Student: How can a binder grip a surface that mixes oily side chains with a glutamate, two polar amides and exposed backbone? That is the problem at this site on a DUF1273 family protein from Eubacteriales.

The target sequence is: MQTKTCCVTGHRNISDQQLPLVKQQLQEAVQQAIADGYTRFLSGFANGADLIFAAVVADAKAQNPELLLEAAIPYEGRLNSKHADFYPLLQTCDSVYVACEQYVSSCFMKRNRYMVEASQRIIAVYDGRKSGGTFHTIRYAHKLEREIQFIRI

The starting nanobody is: EVQLVESGGGLVQAGGSLRLSCAASGFTDSIRIVDWYRQAPGKQRVVVASINTEGYTHYSNSVKGRFTISRDNAKNTVYLQMNSLKPEDTAVYYCAAWALTPGGTFLVRYWGQGTQVTVSS

This is the structural model for those sequences.
Amino acid sequence: MQTKTCCVTGHRNISDQQLPLVKQQLQEAVQQAIADGYTRFLSGFANGADLIFAAVVADAKAQNPELLLEAAIPYEGRLNSKHADFYPLLQTCDSVYVACEQYVSSCFMKRNRYMVEASQRIIAVYDGRKSGGTFHTIRYAHKLEREIQFIRI
Amino acid sequence: EVQLVESGGGLVQAGGSLRLSCAASGFTDSIRIVDWYRQAPGKQRVVVASINTEGYTHYSNSVKGRFTISRDNAKNTVYLQMNSLKPEDTAVYYCAAWALTPGGTFLVRYWGQGTQVTVSS
Repeated sequence: MQTKTCCVTGHRNISDQQLPLVKQQLQEAVQQAIADGYTRFLSGFANGADLIFAAVVADAKAQNPELLLEAAIPYEGRLNSKHADFYPLLQTCDSVYVACEQYVSSCFMKRNRYMVEASQRIIAVYDGRKSGGTFHTIRYAHKLEREIQFIRI
Repeated sequence: EVQLVESGGGLVQAGGSLRLSCAASGFTDSIRIVDWYRQAPGKQRVVVASINTEGYTHYSNSVKGRFTISRDNAKNTVYLQMNSLKPEDTAVYYCAAWALTPGGTFLVRYWGQGTQVTVSS
């Protein structure tokens, strides 16, 4: 439709052994998206895949100032993060979406659907499990016929 | 809209202290995160401290233990107490805020004008 938009979905727990490979593959996927004309990148800012993706995009923005990073936060309370990378990476964002004022169980789904609906390409850091937020986000992306690129872990 | 005005900068000897203030006005109830940034000559602007609505703080490694961010909600003011100052702390210090838009679904960033801190050896 308008701005070519890419988002990430993926697991929060990535083993120390897999971390360097996941970072390398996210770097490659972001560079391919840039080459394919993608300029807007969405991250849910959760631990694991989301923050690694945000860091990769933040680094790319230094060399590609037209790139936009957006955080998609499920509810306001998540802005009270204790994660060391959260605030430094939030500072690199051009926009921050907040799905809910207060926690309700559907906030995570609402945030995930916003990201998929806004995006033409989904990068999924995924181990193949048939449950959890990443699985359900992938199913929604399929339903909306979005392009999905997998990073298997 | 939110407006941010910094004050309290100046010249200080190494080992000394300064307290910076960031006074917020306008739609201040929308503010969710306040940051202090600094920009040294020839360097990029970097964050040094952050505080959220519950008072939880975060510091960069270069200032941890020496700088303290705090807030006074009654005055809509956030402070940066800078102790044990070093010549390396010389920079323009900026206050920034993430504030909710009307409608409550996005945060936008507001910046102050900056205040100069110079630490002499």

Tutor: It has to cover the nonpolar patches while giving buried polar groups new hydrogen-bond partners. Every structure and outcome we discuss is computed rather than measured. Numbering is sequential along each chain, without an antibody scheme.

At the start, the binder's CDR1 forms a salt bridge from Arg32 to target Glu76, and CDR2 meets target Asn80 and Tyr87. CDR3 pairs backbone to backbone with target Val96 and Val98, while framework residues Tyr37 and Val47 rest against target Gln91.

Student: Is p.Ile33Tyr + p.Asp35Tyr, in the binder's CDR1, better, worse or the same?

Tutor: Far worse, by prediction, so the starting design remains the current lead. Ile33 touches only target Tyr87; Tyr33 adds target Leu79 and Leu90 and bonds to the Leu79 backbone. Tyr35 leans on target Gln91, which Asp35 only grazes. Two new rings may crowd the interface, but the added contacts alone don't explain the drop.

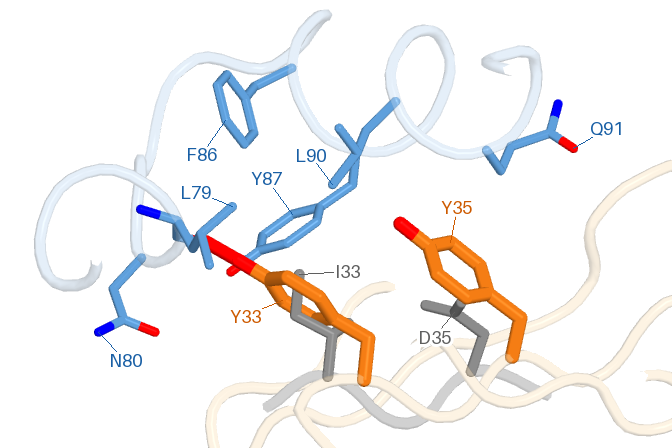
The changes p.Ile33Tyr + p.Asp35Tyr, with old side chains in gray, new ones in orange, and target residues including Leu79, Tyr87 and Gln91 in blue. Each close-up shows one of several predicted models, with close polar atoms joined by dashes; the text goes by what most predictions agree on, which may be fewer bonds.

Student: What's the effect of p.Leu100Tyr in CDR3?

Tutor: Positive, as modelled. Leu100 hardly reaches target Glu76 and Val98, whereas tyrosine lies against both and hydrogen-bonds to Glu76. A ring tipped with a hydroxyl plausibly suits a valine beside a carboxylate. This mutant becomes the current lead.

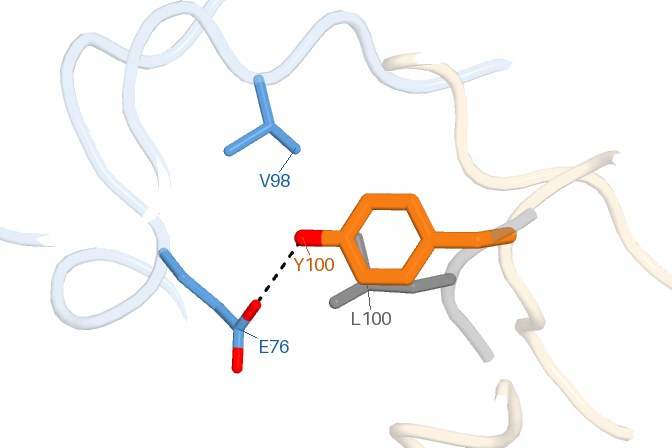
The change p.Leu100Tyr beside target Glu76 and Val98.

Student: I'm deciding whether to order p.Ile33Leu + p.Arg109Met. Does it bind better or worse than the current lead?

Tutor: Worse; predicted binding drops sharply. Leu33 keeps the contact with target Tyr87. In CDR3, Arg109 hydrogen-bonds to the backbone of target Gln91 and Cys93, while methionine, whose side chain has no donor, makes no lasting contact. That loss is a likely cause, though either change could contribute.

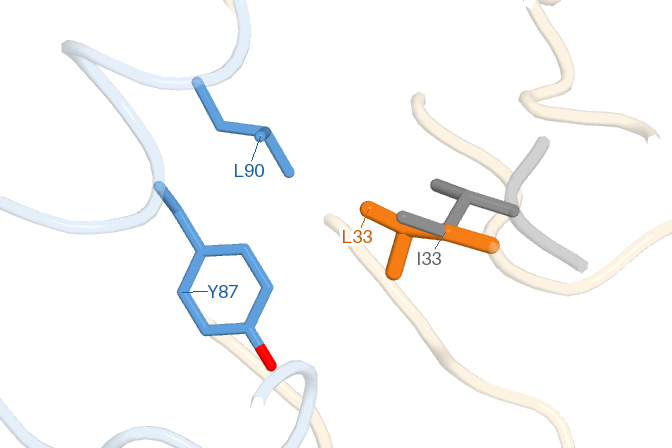
The change p.Ile33Leu beside target Tyr87 and Leu90.

Student: Give a verdict on p.Tyr56Thr + p.His58Trp in CDR2: tighter, looser or the same?

Tutor: About the same in the prediction, so neither is kept. Thr56 gives up tyrosine's contacts with target Asn80 and Lys82, while Trp58 extends histidine's reach from target Tyr87 to Pro88. Loss and gain may cancel.

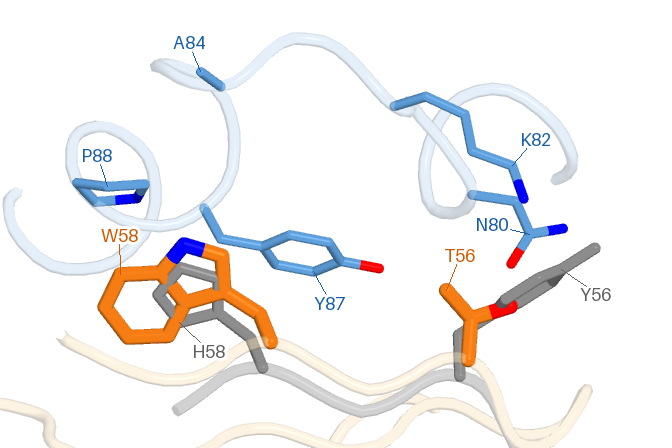
The changes p.Tyr56Thr + p.His58Trp near target Asn80, Lys82, Tyr87 and Pro88.

Student: Would it bind better or worse after p.Asn52Thr + p.Tyr56Thr?

Tutor: Better, by prediction, and both join the current lead. In CDR2, Asn52 offers target Asn80 a hydrogen bond and Tyr56 offers it packing; each threonine now supplies both. Short hydroxyl side chains seem to fit around this amide, though the credit belongs to the pair.

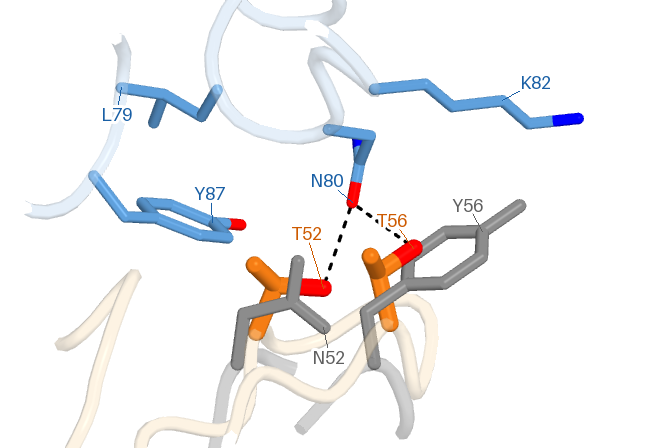
The changes p.Asn52Thr + p.Tyr56Thr near target Asn80, Lys82 and Tyr87.

Student: Is p.Ile33Phe + p.Arg109Asn better, worse or the same?

Tutor: Far worse, as computed. Ile33 now touches target Leu79, and phenylalanine adds target Tyr87 and Leu90. Asn109 loses arginine's backbone bonds, presumably because it is too short to deliver its donor group. The binder's Tyr37 and Trp98 also lose contacts.

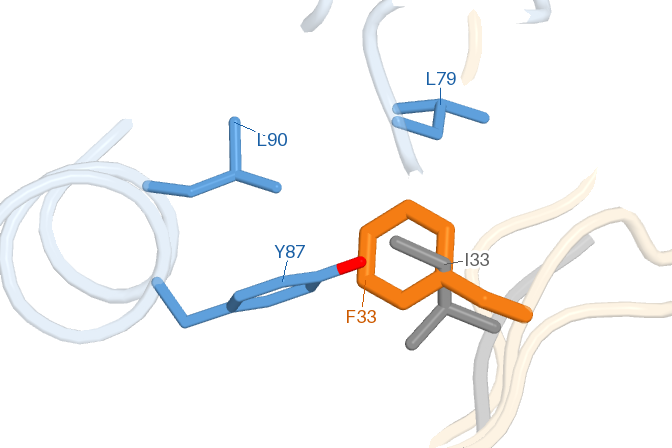
The change p.Ile33Phe beside target Leu79, Tyr87 and Leu90.

Student: What does p.Ser50His do to binding?

Tutor: Neutral, in the model. This CDR2 serine only brushes target Gln91. Histidine reaches target Tyr87, but the binder's Trp98 lets go of target Leu90, perhaps an even trade. Ser50 stays.

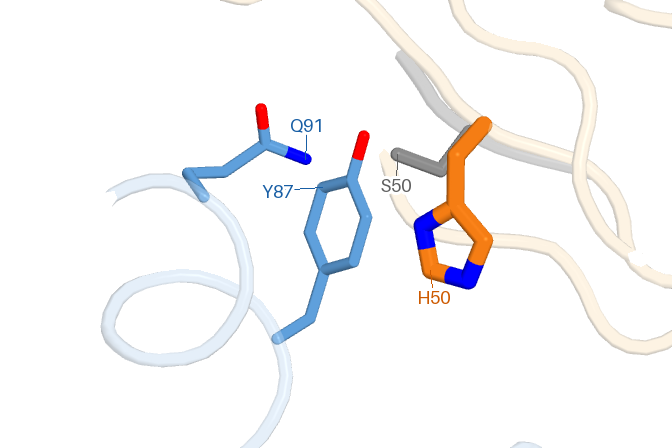
The change p.Ser50His beside target Tyr87 and Gln91.

Student: If I order p.Trp98Asn + p.Val108Thr, both in CDR3, should I expect better or worse binding?

Tutor: Expect much worse. Trp98 spreads across target Leu90 and the stretch from Cys93 to Val96, while Val108 just skims target Ser95. Neither replacement holds a contact. Losing the broad indole surface probably matters more, although this mutant doesn't isolate it.

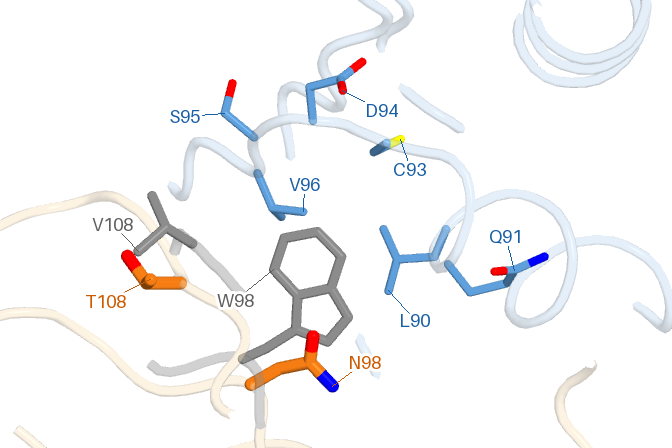
The changes p.Trp98Asn + p.Val108Thr near target Leu90, Cys93, Ser95 and Val96.

Student: Your verdict on p.Arg109Tyr: tighter, looser or the same?

Tutor: Looser, by prediction. Tyrosine scarcely meets target Gln91, and the bonds to the backbone of Gln91 and Cys93 disappear. This single change suggests that arginine itself matters, probably because its long, flexible side chain carries donors to backbone carbonyls.

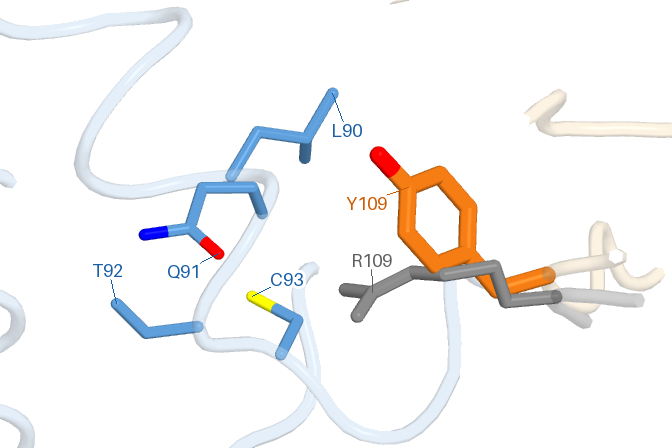
The change p.Arg109Tyr beside target Leu90, Gln91, Thr92 and Cys93.

Student: Would binding be better or worse after p.Thr52Asn + p.Tyr100Phe?

Tutor: Worse, the model suggests. Phe100 still covers target Glu76 and Val98 but lacks the hydroxyl that bonds to Glu76. Asn52 keeps its bond to target Asn80 without threonine's packing, and the binder's Thr56 loses its own bond there. Either site could account for the decline.

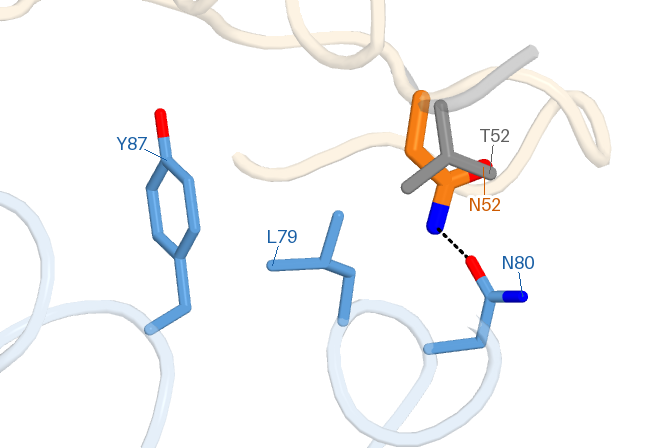
The change p.Thr52Asn beside target Leu79, Asn80 and Tyr87.

Student: How does p.Arg32Lys + p.Glu54Asp compare with the current lead?

Tutor: It is predicted to be worse. Lys32 preserves the salt bridge to target Glu76 and adds contact with Leu79, and Asp54 in CDR2 still bonds to target Asn80. However, the binder's Thr52 and Thr56 no longer sit snugly against Asn80. Shape and reach seem to matter even when charge is conserved.

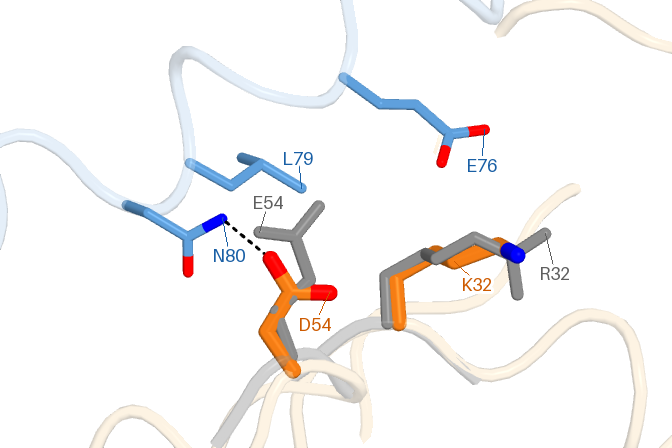
The changes p.Arg32Lys + p.Glu54Asp near target Glu76, Leu79 and Asn80.

Student: What's the effect of p.Ile33Phe alone?

Tutor: Negative, as computed. The ring keeps target Leu79 and gains Leu90, but the binder's Leu107 and Trp98, respectively, lose those same leucines, and its Tyr37 loses packing against target Gln91. Extra bulk here appears to compete with its neighbours.

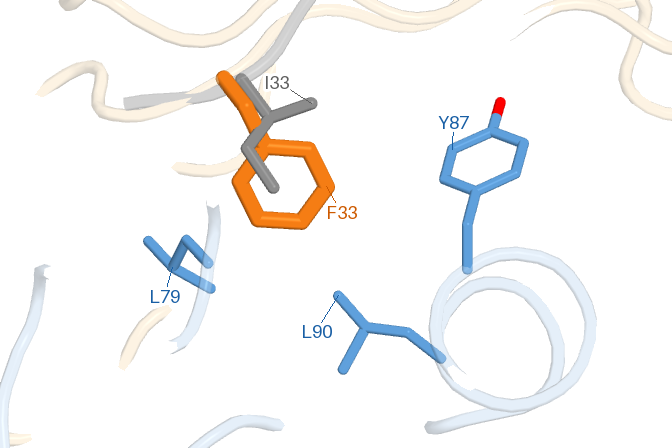
The change p.Ile33Phe with target Leu79, Tyr87 and Leu90.

Student: Suppose I order p.Ile33Val + p.Arg109Leu. Better or worse?

Tutor: Worse; modelled binding falls steeply. The smaller Val33 still touches target Leu79, but Leu109 cannot replace arginine's hydrogen bonds and has no stable contact. New packing by the binder's Ser50 and Thr52 apparently doesn't compensate.

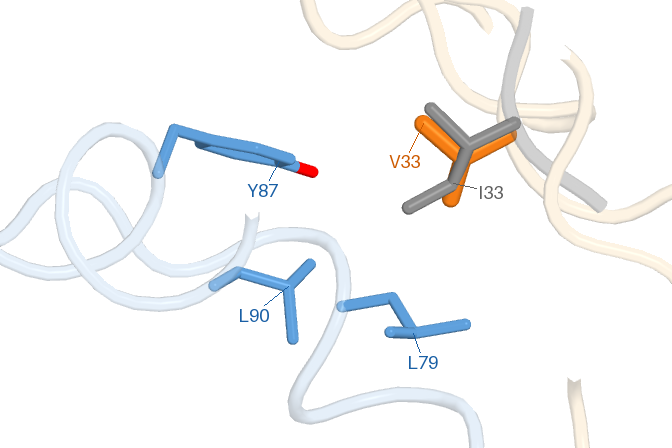
The change p.Ile33Val beside target Leu79, Tyr87 and Leu90.

Student: Tighter, looser or the same with p.Thr56Asp + p.Arg109Ile?

Tutor: Much looser, by prediction. Asp56 stays against target Asn80 but loses the hydrogen bond, perhaps because a carboxylate cannot donate one. Ile109 abandons target Gln91 and Cys93, so polar contacts go at both sites.

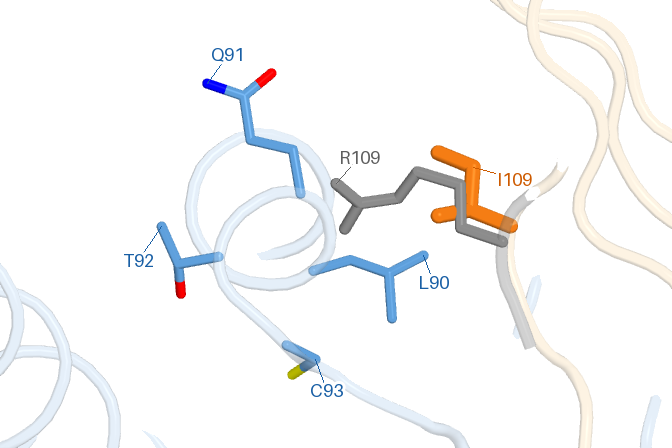
The change p.Arg109Ile beside target Gln91 and Cys93.

Student: Would it bind better or worse after p.Glu54Lys + p.Arg109Leu?

Tutor: Worse, in the model. Lys54 touches target Asn80 without glutamate's hydrogen bond, and Leu109 again loses the bonds to the target backbone. The contacts don't explain why this drop is milder than with p.Ile33Val + p.Arg109Leu.

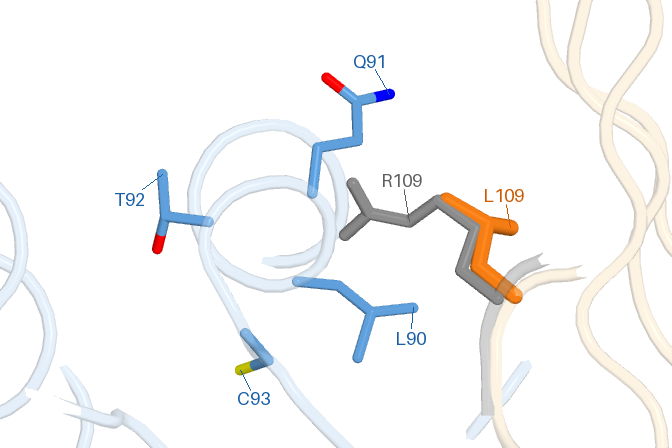
The change p.Arg109Leu beside target Gln91 and Cys93.

Student: Is p.Arg32Pro + p.Leu107Phe better, worse or the same?

Tutor: Far worse, as predicted. Pro32 touches target Glu76 but has no charge for the salt bridge, and it may distort CDR1. In CDR3, Phe107 retains leucine's contacts with target Leu79, Val96 and Val98, including the backbone bond to Val96. That points toward proline, without clearing the larger ring.

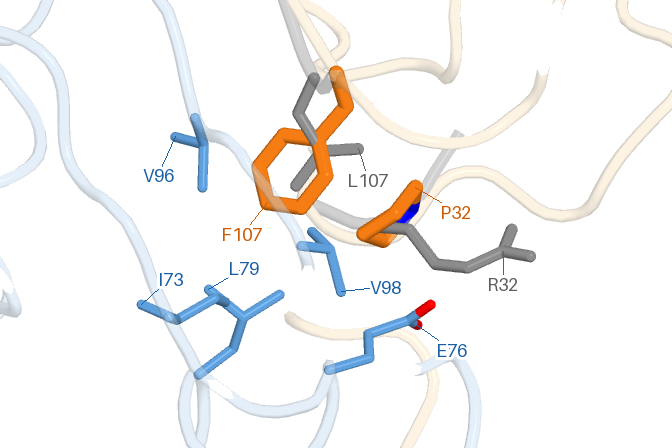
The changes p.Arg32Pro + p.Leu107Phe near target Glu76, Leu79, Val96 and Val98.

Student: And the effect of p.His58Trp + p.Thr105Pro?

Tutor: Positive, by computation, and both enter the current lead. His58 touches only target Tyr87; tryptophan adds target Pro88 and a hydrogen bond to the Ala84 backbone. Pro105 keeps threonine's contact with target Tyr97 and its backbone bond to Val98, and may stiffen CDR3 in a suitable shape. Trp58 is also part of an earlier neutral pair, so neither change can take sole credit.

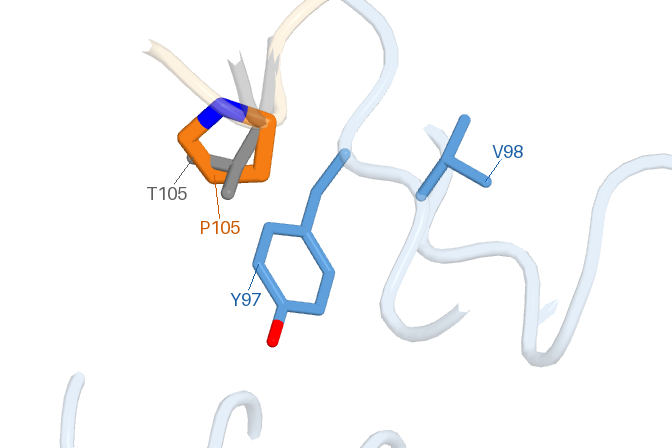
The change p.Thr105Pro beside target Tyr97 and Val98.

Student: I'm considering p.Thr52Phe. Does it bind better or worse than the current lead?

Tutor: Worse; predicted binding drops a long way, so Thr52 stays. Phenylalanine lies against target Leu79 and Tyr87 but surrenders threonine's bond and packing with Asn80. The binder's Trp58 also loses its bond to target Ala84, and its Arg32 loses packing, suggesting that the ring disturbs the wider fit.

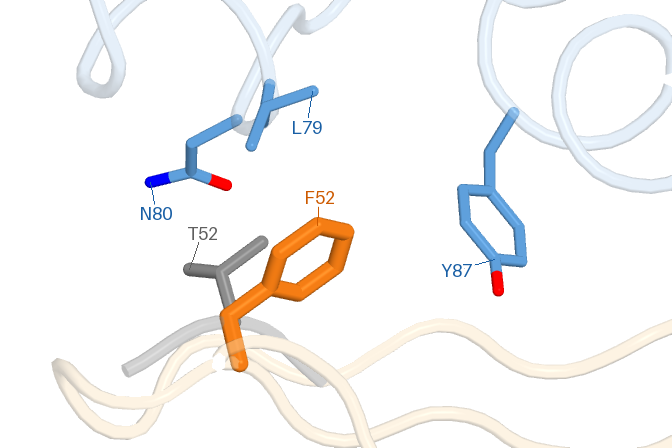
The change p.Thr52Phe beside target Leu79, Asn80 and Tyr87.

Student: Which design comes out best overall?

Tutor: The one carrying p.Asn52Thr + p.Tyr56Thr + p.His58Trp + p.Leu100Tyr + p.Thr105Pro. It is predicted to bind far better than the start, with a confidently modelled interface.

Its sequence is: EVQLVESGGGLVQAGGSLRLSCAASGFTDSIRIVDWYRQAPGKQRVVVASITTEGTTWYSNSVKGRFTISRDNAKNTVYLQMNSLKPEDTAVYYCAAWAYTPGGPFLVRYWGQGTQVTVSS

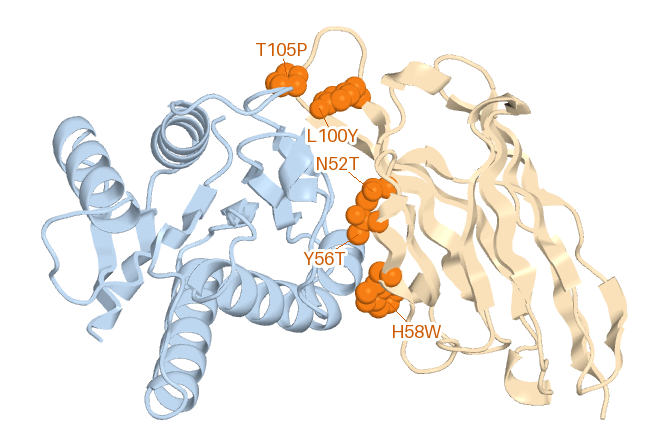
The final complex, with the target in pale blue, the binder in pale orange and side chains that differ from the start as orange spheres.

Student: So what does this target want from a binder?

Tutor: The predictions favor polar groups with suitable reach: Arg109 for the backbone of target Gln91 and Cys93, Arg32 and Tyr100 for target Glu76, and compact Thr52 and Thr56 with Glu54 around target Asn80.

They also favor broad rings where there is surface to cover, with Trp98 over target Leu90 and Cys93 through Val96, and Trp58 over target Tyr87 and Pro88. The binder's Pro105 and Leu107 maintain backbone pairing with the target strand, while its modestly sized Ile33 rests on target Leu79.

They argue against aromatic bulk at binder positions 33 and 52, against replacing Arg109 and, from paired changes only, against shrinking Trp98 or altering Arg32. In these models, a new contact seldom helps when it displaces the neighbours that already hold the target.